# Mutational analysis of an antibody Fv designed against PqqD

The target is coenzyme PQQ synthesis protein D (PqqD) from Desulfobulbaceae.

Target sequence: MNIKIKLNSIYRQADNIVTRKVMDETLLVPISGDLASMDELYTLNDTGAFIWQALDGTRTLAEIGKQLEQEYDTPLEAIEVDMLEIMSGLAGAGLIDGEA

Starting Fv, numbered sequentially along each chain: VH: EVQLQESGPSLVKPSQTLSLTCSVTGDSISDYLWSWIRKFPGNKLEYMGYIYSEDYTYYHPSLKSRISITRDTSKNQYYLQLNSVTTEDTATYYCASYFLDVWGAGTTVTVSS VL: DIVLTQSPATLSVTPGDSVSLSCRASQSVFRKLHWYQQKSHESPRLLIKYVSQLESGIPSRFSGSGSGTDFTLSINSVETEDFGMYFCQQSQKLPATFGGGTKLEIK

A model of the two together, with the target as the first chain:
């Protein structure tokens, strides 16, 4: 849970998290373990959902960021700052594992 | 382990420019965000801004006209420059990682005639 | 700017007491509320991030709760090393802002 987010590191989704699309947001729903006792659900916008789906333990955040740059035509530095924010929030909520 | 240490003058005259250095050891400053914070007499903390790259910085709106945060990745250092200081800029200045989980020791700067 | 209001300003206790420190935000910061300890002549030390997540190396007698605009830091059985200043900080909206602090002192 005390993961420091680095662009050149590889991350993956924590076990037992499913997603649900509700309107324009993606909800992360823990289905077992300590996270299932949380009284608040974690929500992601479209960028966060894209990053979440890419967290399969095979790519660095830097590589995911370049993919986002290609798909959304947004400057890479802005994407990288957003990724550090989103990933820090996911790490703080215990929803990711680092350096798989 | 990442460590940060501030350096610079402890006394600056009004209207001059305050210049501070943060030296970072234990990790590269590249590809991450690095902050400056200050603590006024009376325990008020103020977030001053961050640097991600030469072209990507953030500055507190109240400071935007007179603050500059820069870096030198070859020295693994980043810098604070605050122009046109007044006695109200007297504070302890800290450098810190972006998420404020690692702080330097702080350096006290007095602005006085 | 989001204003964080901490109360009480000073809390005088005997070691072994349990205490609660309040932080109230002028608008919702959701769960992006963090707690710091600062002892005399030291830099701030992160205790709790995202309301309730204990930073590595912080004793389990510290805990946090709340959401939205109303947050609490609790210390179960205060120890002598716990005396000092405590600040809350929000990261929901730039600029990041800090509360005015609560001084925890020996009675």
């Amino acid at each position: 849970m005390n993961i420091k987010i680095k662009l050149n590191s590889i991350y993956r989704q924590a076990d037992n998290i499913v997603t649900r699309k509700v309107m324009d947001e993606t909800l992360l729903v823990p289905i077992s373990g300590d996270l299932a006792s949380m009284d608040e659900l974690y929500t992601l916008n479209d960028t966060g959902a894209f990053i979440w789906q890419a967290l399969d333990g095979t790519r660095t955040l830097a590589e995911i960021g370049k993919q986002l740059e290609q798909e959304y035509d947004t400057p890479l530095e802005a994407i990288e700052v957003d990724m550090l924010e989103i990933m820090s929030g996911l790490a703080g909520a215990g929803l990711i594992d680092g350096e798989a | 382990e990442v460590q940060l240490q501030e350096s610079g003058p402890s006394l600056v005259k009004p209207s001059q420019t305050l210049s501070l250095t943060c030296s970072v050891t234990g990790d590269s400053i590249s590809d991450y965000l690095w902050s400056w914070i200050r603590k006024f007499p009376g325990n008020k903390l103020e977030y001053m801004g961050y640097i991600y790259s030469e072209d990507y910085t953030y500055y507190h709106p109240s400071l935007k006209s007179r603050i500059s945060i820069t870096r030198d990745t070859s020295k693994n250092q980043y810098y604070l420059q605050l122009n046109s200081v007044t006695t109200e800029d007297t504070a302890t200045y800290y450098c810190a990682s972006y998420f404020l989980d690692v702080w330097g020791a702080g350096t006290t700067v007095t602005v006085s005639s | 700017d989001i204003v964080l209001t901490q109360s009480p300003a000073t809390l005088s206790v005997t070691p072994g007491d349990s205490v609660s420190l309040s932080c109230r935000a002028s608008q919702s910061v959701f769960r992006k509320l963090h707690w710091y300890q600062q002892k005399s002549h030291e830099s701030p030390r992160l205790l709790i991030k995202y309301v309730s997540q204990l930073e590595s190396g912080i004793p389990s007698r510290f805990s946090g709760s709340g959401s939205g605009t109303d947050f609490t830091l609790s210390i179960n059985s205060v120890e002598t090393e716990d005396f000092g200043m405590y600040f809350c900080q929000q990261s929901q909206k730039l600029p990041a802002t800090f509360g005015g602090g609560t001084k925890l002192e020996i009675k």

All structures and binding effects here are model predictions, and experiments might show otherwise.

## 1. VH Tyr32 and VH Phe99

If we introduce valine in place of VH Tyr32 and leucine in place of VH Phe99, predicted binding is far looser than for the starting design, which remains the incumbent. Originally, the tyrosine lies against target Lys4 and Leu84, and the phenylalanine against target Glu85 and Ser88. The mutant cannot be placed reliably on the target. Losing two rings plausibly removes too much packing surface, though their contributions cannot be separated.

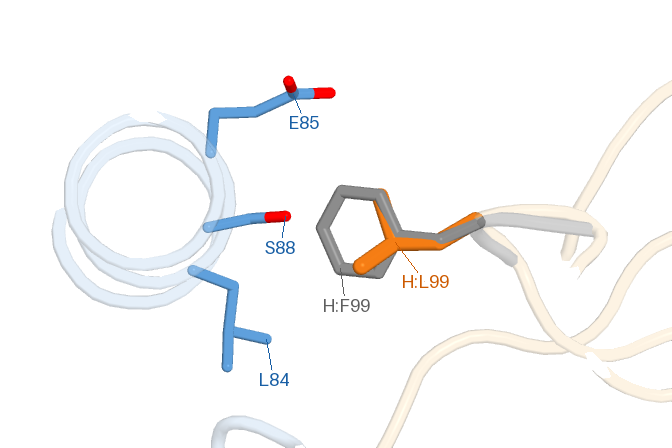
Leucine (orange) in place of VH Phe99 (gray), overlaid on the earlier pose, with target Leu84, Glu85 and Ser88 in blue. Only one of the repeated predictions is pictured each time, with dashes for its possible hydrogen bonds; a bond that most other predictions lack is treated as absent in the text.

## 2. VH Asp27 and VH Phe99

With lysine in place of VH Asp27 and tryptophan in place of VH Phe99, the modelled interface is far worse than the incumbent's. No dependable binding geometry emerges. The aspartate grazes target Lys4 and Lys6, so a positive charge there may be repelled, while tryptophan may be too bulky for the space beside target Glu85 and Ser88.

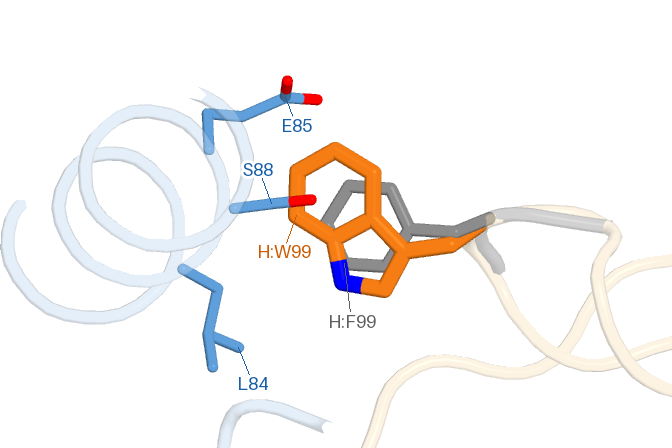
Tryptophan in place of VH Phe99, overlaid on the earlier pose, with target Leu84, Glu85 and Ser88.

## 3. VH Tyr32 and VH Phe99

Glutamate in place of VH Tyr32 and tyrosine in place of VH Phe99 leave predicted target engagement comparable to the incumbent's. The new tyrosine hydrogen-bonds to target Ser88 and the Leu84 backbone. The glutamate, however, finds no lasting partner, VH Leu33 leaves target Leu84, and VL Lys49 loses its hydrogen bond to target Asn2. Gains and losses may cancel, and neither mutation is kept.

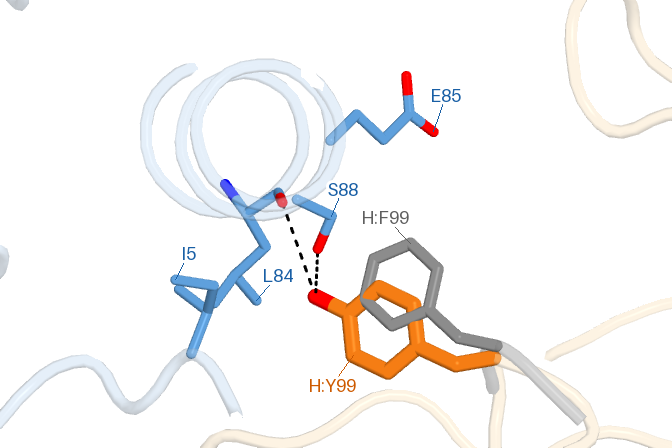
Tyrosine in place of VH Phe99, with target Ile5, Leu84, Glu85 and Ser88.

## 4. VH Asp55

If we put methionine in place of VH Asp55, predicted binding holds steady. Either side chain only brushes target Glu77, which suggests that any repulsion between the two acids costs little. The aspartate stays.

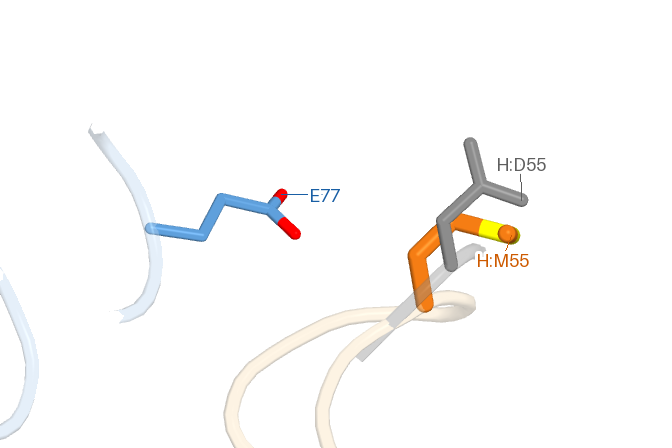
Methionine in place of VH Asp55, with target Glu77.

## 5. VH Leu33 and VL Tyr50

The computed interface for phenylalanine in place of VH Leu33 and aspartate in place of VL Tyr50 is far poorer than the incumbent's. The leucine rests on target Val81 and Leu84, and the tyrosine covers target Gly89 and Gly92. The mutant has no trustworthy structure, but phenylalanine may crowd the helix, and a small acid seems a poor substitute for a ring lying over glycines.

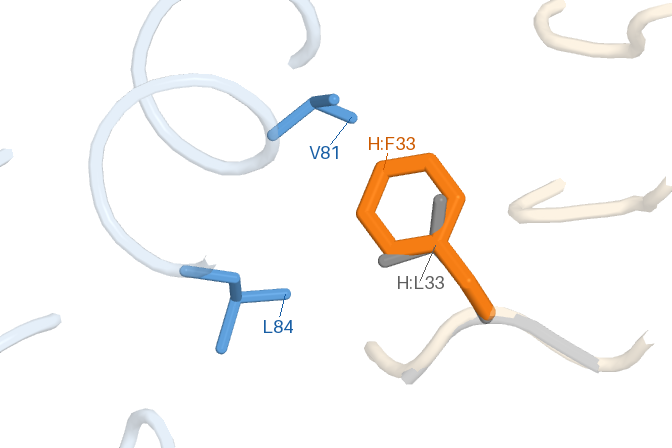
Phenylalanine in place of VH Leu33, overlaid on the earlier pose, with target Val81 and Leu84.

## 6. VH Leu33 and VL Ser56

Proline in place of VH Leu33 and aspartate in place of VL Ser56 greatly improve predicted engagement, and this mutant becomes the incumbent. Proline keeps the contact with target Leu84 but not Val81, and the aspartate, like the serine, only skims target Asn2. VH Tyr32 also leaves target Lys4, and VH Ser53 loses its hydrogen bond to target Glu77. These contacts do not explain the gain. Proline may restrain the loop in a useful shape, but neither mutation is tested alone.

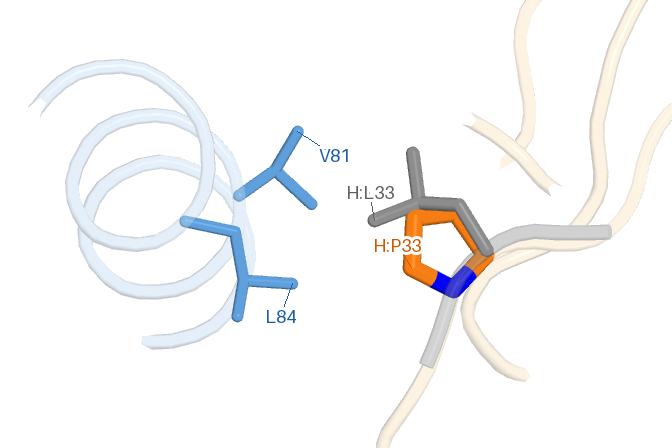
Proline in place of VH Leu33, with target Val81 and Leu84.

## 7. VH Tyr32 and VL Tyr50

If we introduce glycine in place of VH Tyr32 and lysine in place of VL Tyr50, much looser binding is predicted. In the incumbent, the VH tyrosine sits against target Leu84 and the VL tyrosine hydrogen-bonds to target Ser88. The mutant's position on the target is uncertain. Glycine may slacken its loop, and flexible lysine may fail to replace a flat ring against the helix.

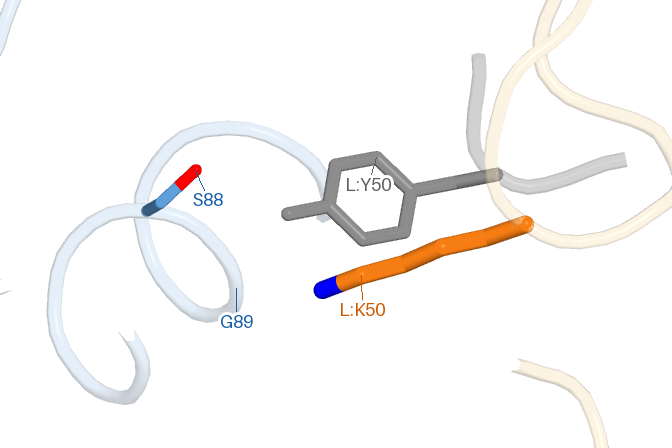
Lysine in place of VL Tyr50, with target Ser88 and Gly89.

## 8. VH Tyr32

With glutamine in place of VH Tyr32, the modelled interface roughly equals the incumbent's. Packing against target Leu84 disappears, but VH Ser53 regains its hydrogen bond to target Glu77. VH Asp101 forms a salt bridge with target Lys4, which also comes near the like-charged VL Lys49. The ring thus appears dispensable when other contacts compensate, although the mutation is not adopted.

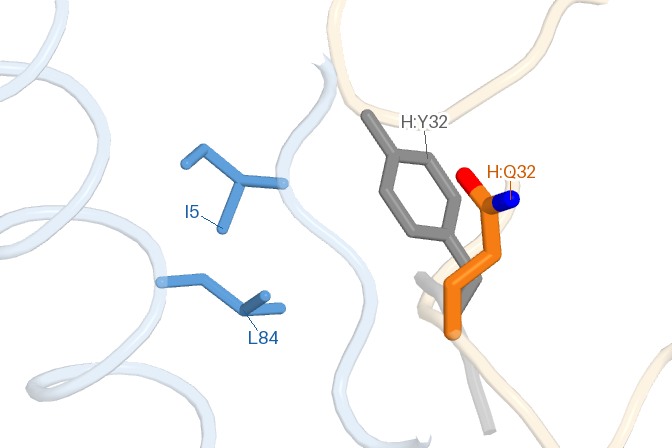
Glutamine in place of VH Tyr32, with target Ile5 and Leu84.

## 9. VH Tyr98 and VL Leu94

Phenylalanine in place of VH Tyr98 and lysine in place of VL Leu94 improve predicted engagement, and both are carried forward. Without its hydroxyl, the CDR-H3 ring gives up a hydrogen bond to target Glu85 but still lies against it and now also meets Val81. The lysine just reaches target Glu85, whereas leucine had no stable contact, and VH Ser53 again hydrogen-bonds to target Glu77. Added hydrophobic packing and charge complementarity could each contribute.

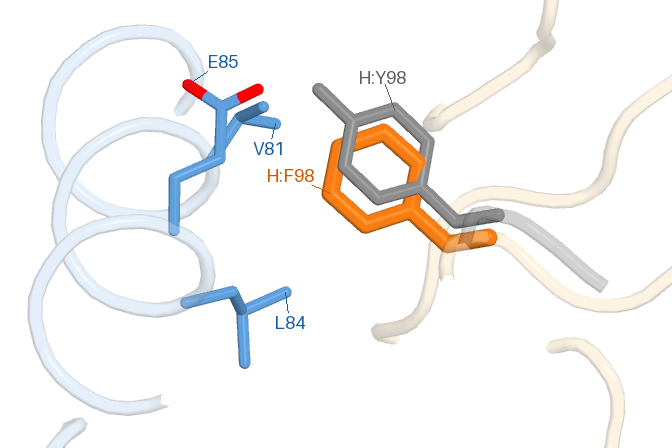
Phenylalanine in place of VH Tyr98, with target Val81, Leu84 and Glu85.

## 10. VH Asp31

If we put glycine in place of VH Asp31, expected binding is essentially unchanged. Both residues make only glancing contact with target Leu7, so the side chain probably contributes little. The incumbent stands.

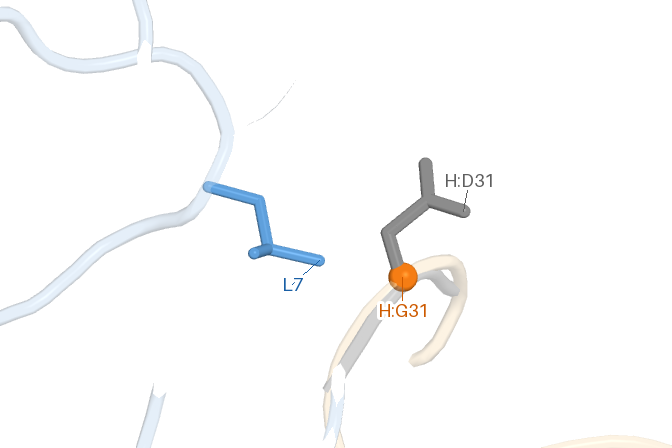
Glycine in place of VH Asp31, with target Leu7.

## 11. VL Gln53

The predicted interface for valine in place of VL Gln53 is better than the incumbent's, and the mutant takes over. Glutamine touches and hydrogen-bonds to target Asn2, whereas valine settles against target Gly92. A compact nonpolar group probably suits the surface left open by glycine, and may be worth more than a hydrogen bond that water can replace.

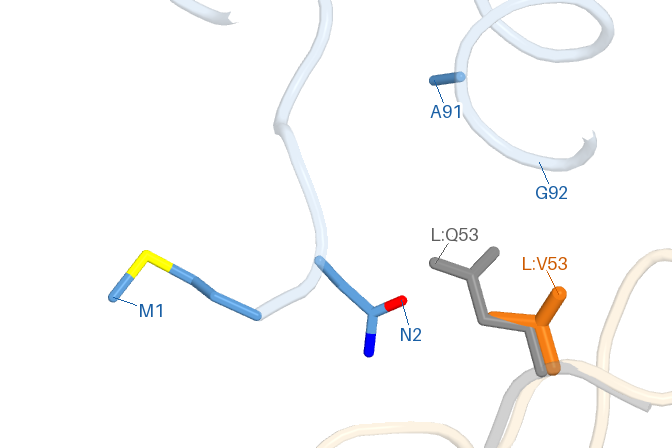
Valine in place of VL Gln53, with target Met1, Asn2, Ala91 and Gly92.

## 12. VH Tyr50 and VL Leu54

Phenylalanine in place of VH Tyr50 and asparagine in place of VL Leu54 give computed engagement comparable to the incumbent's. The ring's contact with target Val81 weakens, perhaps offset by a new salt bridge between VL Lys94 and target Glu85. VL residue 54 keeps its hydrogen bond to target Asn2, which it makes through the backbone. Neither mutation is retained.

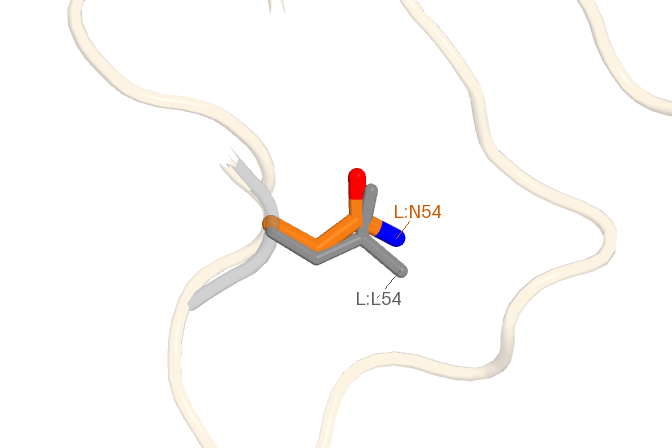
Asparagine in place of VL Leu54, with no target residue near enough to draw.

## 13. VL Phe30

If we introduce aspartate in place of VL Phe30, predicted binding stays level. Neither residue has a persistent contact with the target, which probably explains why so large a chemical change is tolerated. The phenylalanine remains.

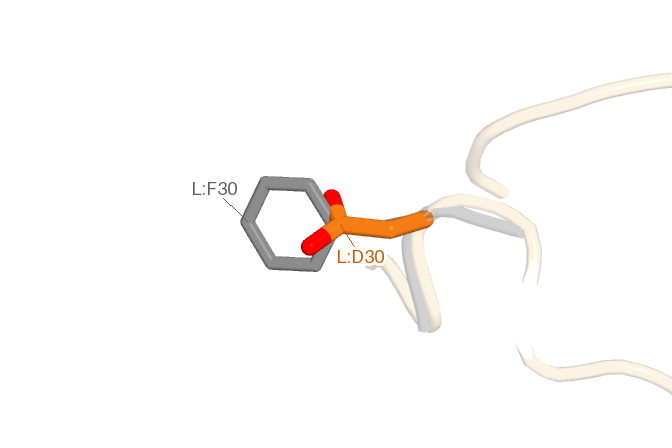
Aspartate in place of VL Phe30, with no target residue close enough to show.

## 14. VH Tyr52 and VL Arg31

With alanine in place of VH Tyr52 and tyrosine in place of VL Arg31, the modelled interface is far worse than the incumbent's. VH Tyr52 spans target Leu7, Glu77, Glu80 and Val81 and hydrogen-bonds to Glu80, while alanine scarcely reaches Val81. The new VL tyrosine presses against target Glu40, which arginine only grazed, and VH Glu54 meets target Glu77. These additions apparently cannot make up for the missing CDR-H2 ring, the likelier cause, although it is not tested separately.

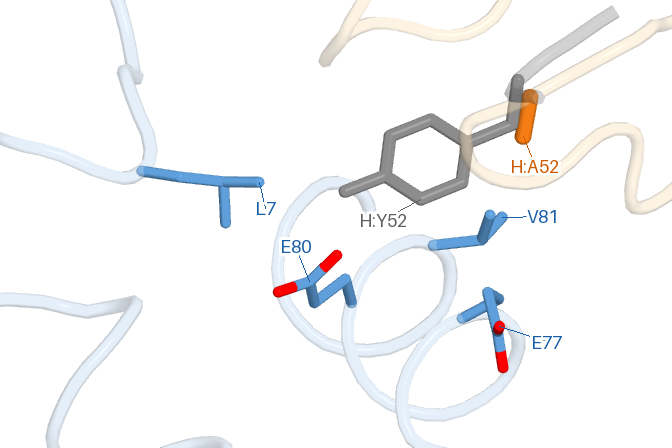
Alanine in place of VH Tyr52, with target Leu7, Glu77, Glu80 and Val81.

## 15. VH Phe98 and VH Phe99

Lysine in place of VH Phe98 and tyrosine in place of VH Phe99 sharply reduce predicted engagement. The two phenylalanines together cover target Val81, Leu84, Glu85 and Ser88. Lysine stays on target Val81 and forms a salt bridge with Glu85, while tyrosine leaves target Ser88 and hydrogen-bonds to the Val81 and Glu85 backbones.

The Fv shifts, bringing VH Asp27 and VH Tyr32 onto target Lys4. Meanwhile, VH Pro33 parts from target Leu84, and hydrogen bonds break between VL Tyr50 and target Ser88 and between VL Leu54 and target Asn2. The new polar contacts seem to come at the expense of the overall fit.

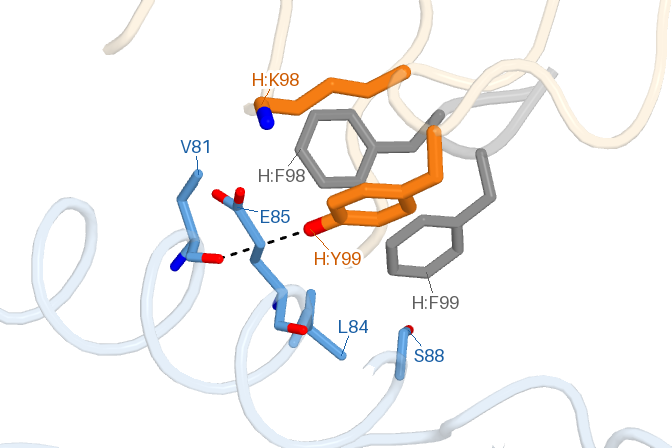
Lysine in place of VH Phe98 and tyrosine in place of VH Phe99, with target Val81, Leu84, Glu85 and Ser88.

## 16. VH Phe99 and VL Arg31

If we introduce leucine in place of VH Phe99 and phenylalanine in place of VL Arg31, predicted binding is looser. Leucine keeps target Ser88 but loses Leu84 and Glu85, and VL Tyr50 loses both its hydrogen bond to target Ser88 and its contact with Gly92. VL residue 31 trades a faint contact with target Glu40 for packing against Tyr42, and VH Pro33 gains target Val81. Thinner coverage of the helix plausibly outweighs these gains.

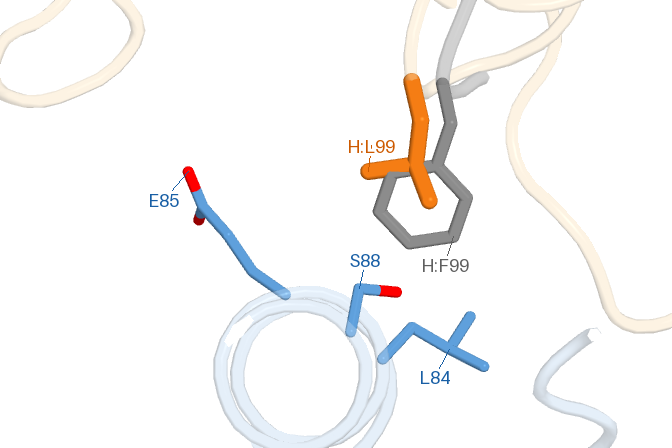
Leucine in place of VH Phe99, with target Leu84, Glu85 and Ser88.

## What the predictions favor

The best design is mutant 11, predicted to bind far better than the starting Fv. It carries VH Pro33, VH Phe98, VL Val53, VL Asp56 and VL Lys94.

Final sequence: VH: EVQLQESGPSLVKPSQTLSLTCSVTGDSISDYPWSWIRKFPGNKLEYMGYIYSEDYTYYHPSLKSRISITRDTSKNQYYLQLNSVTTEDTATYYCASFFLDVWGAGTTVTVSS VL: DIVLTQSPATLSVTPGDSVSLSCRASQSVFRKLHWYQQKSHESPRLLIKYVSVLEDGIPSRFSGSGSGTDFTLSINSVETEDFGMYFCQQSQKKPATFGGGTKLEIK

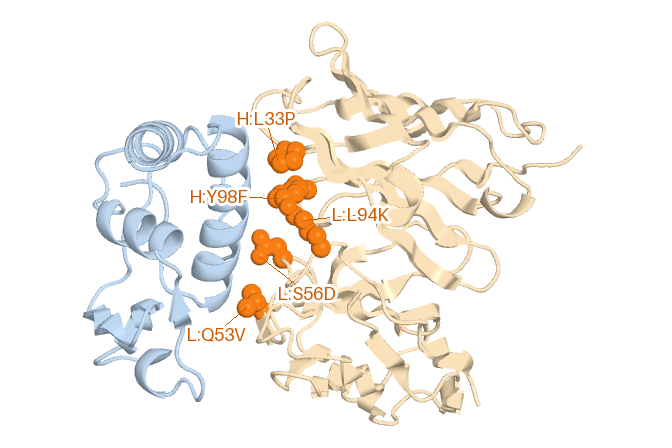
The final complex, with the target pale blue, the binder pale orange and the mutated side chains as orange spheres.

The confidently modelled complex favors aromatic cover along the helical target surface from Glu77 to Gly92. VH Tyr52, VH Tyr56 and VH Tyr50 gather around target Val81, with VH Tyr52 also hydrogen-bonding to target Glu80. VH Phe98 and VH Phe99 occupy the middle, beside VH Pro33 and VH Tyr32 on target Leu84. VL Tyr50 hydrogen-bonds to target Ser88 and covers the glycines, where small, nonpolar VL Val53 is the only improvement traced to a single mutation. At the edge, VL Lys49, VL Asp56 and the VL Leu54 backbone hydrogen-bond to target Asn2, and VL Ser67 to target Glu40.

Single mutations at VH 31, VH 32, VH 55 and VL 30 make little predicted difference. The evidence on what to avoid comes from paired mutations and is therefore less specific. It argues against alanine at VH 52, phenylalanine at VH 33, a charge at VL 50 or VH 98, and leucine or tryptophan at VH 99. Overall, the predictions favor keeping well-fitted rings on the helix over exchanging them for salt bridges.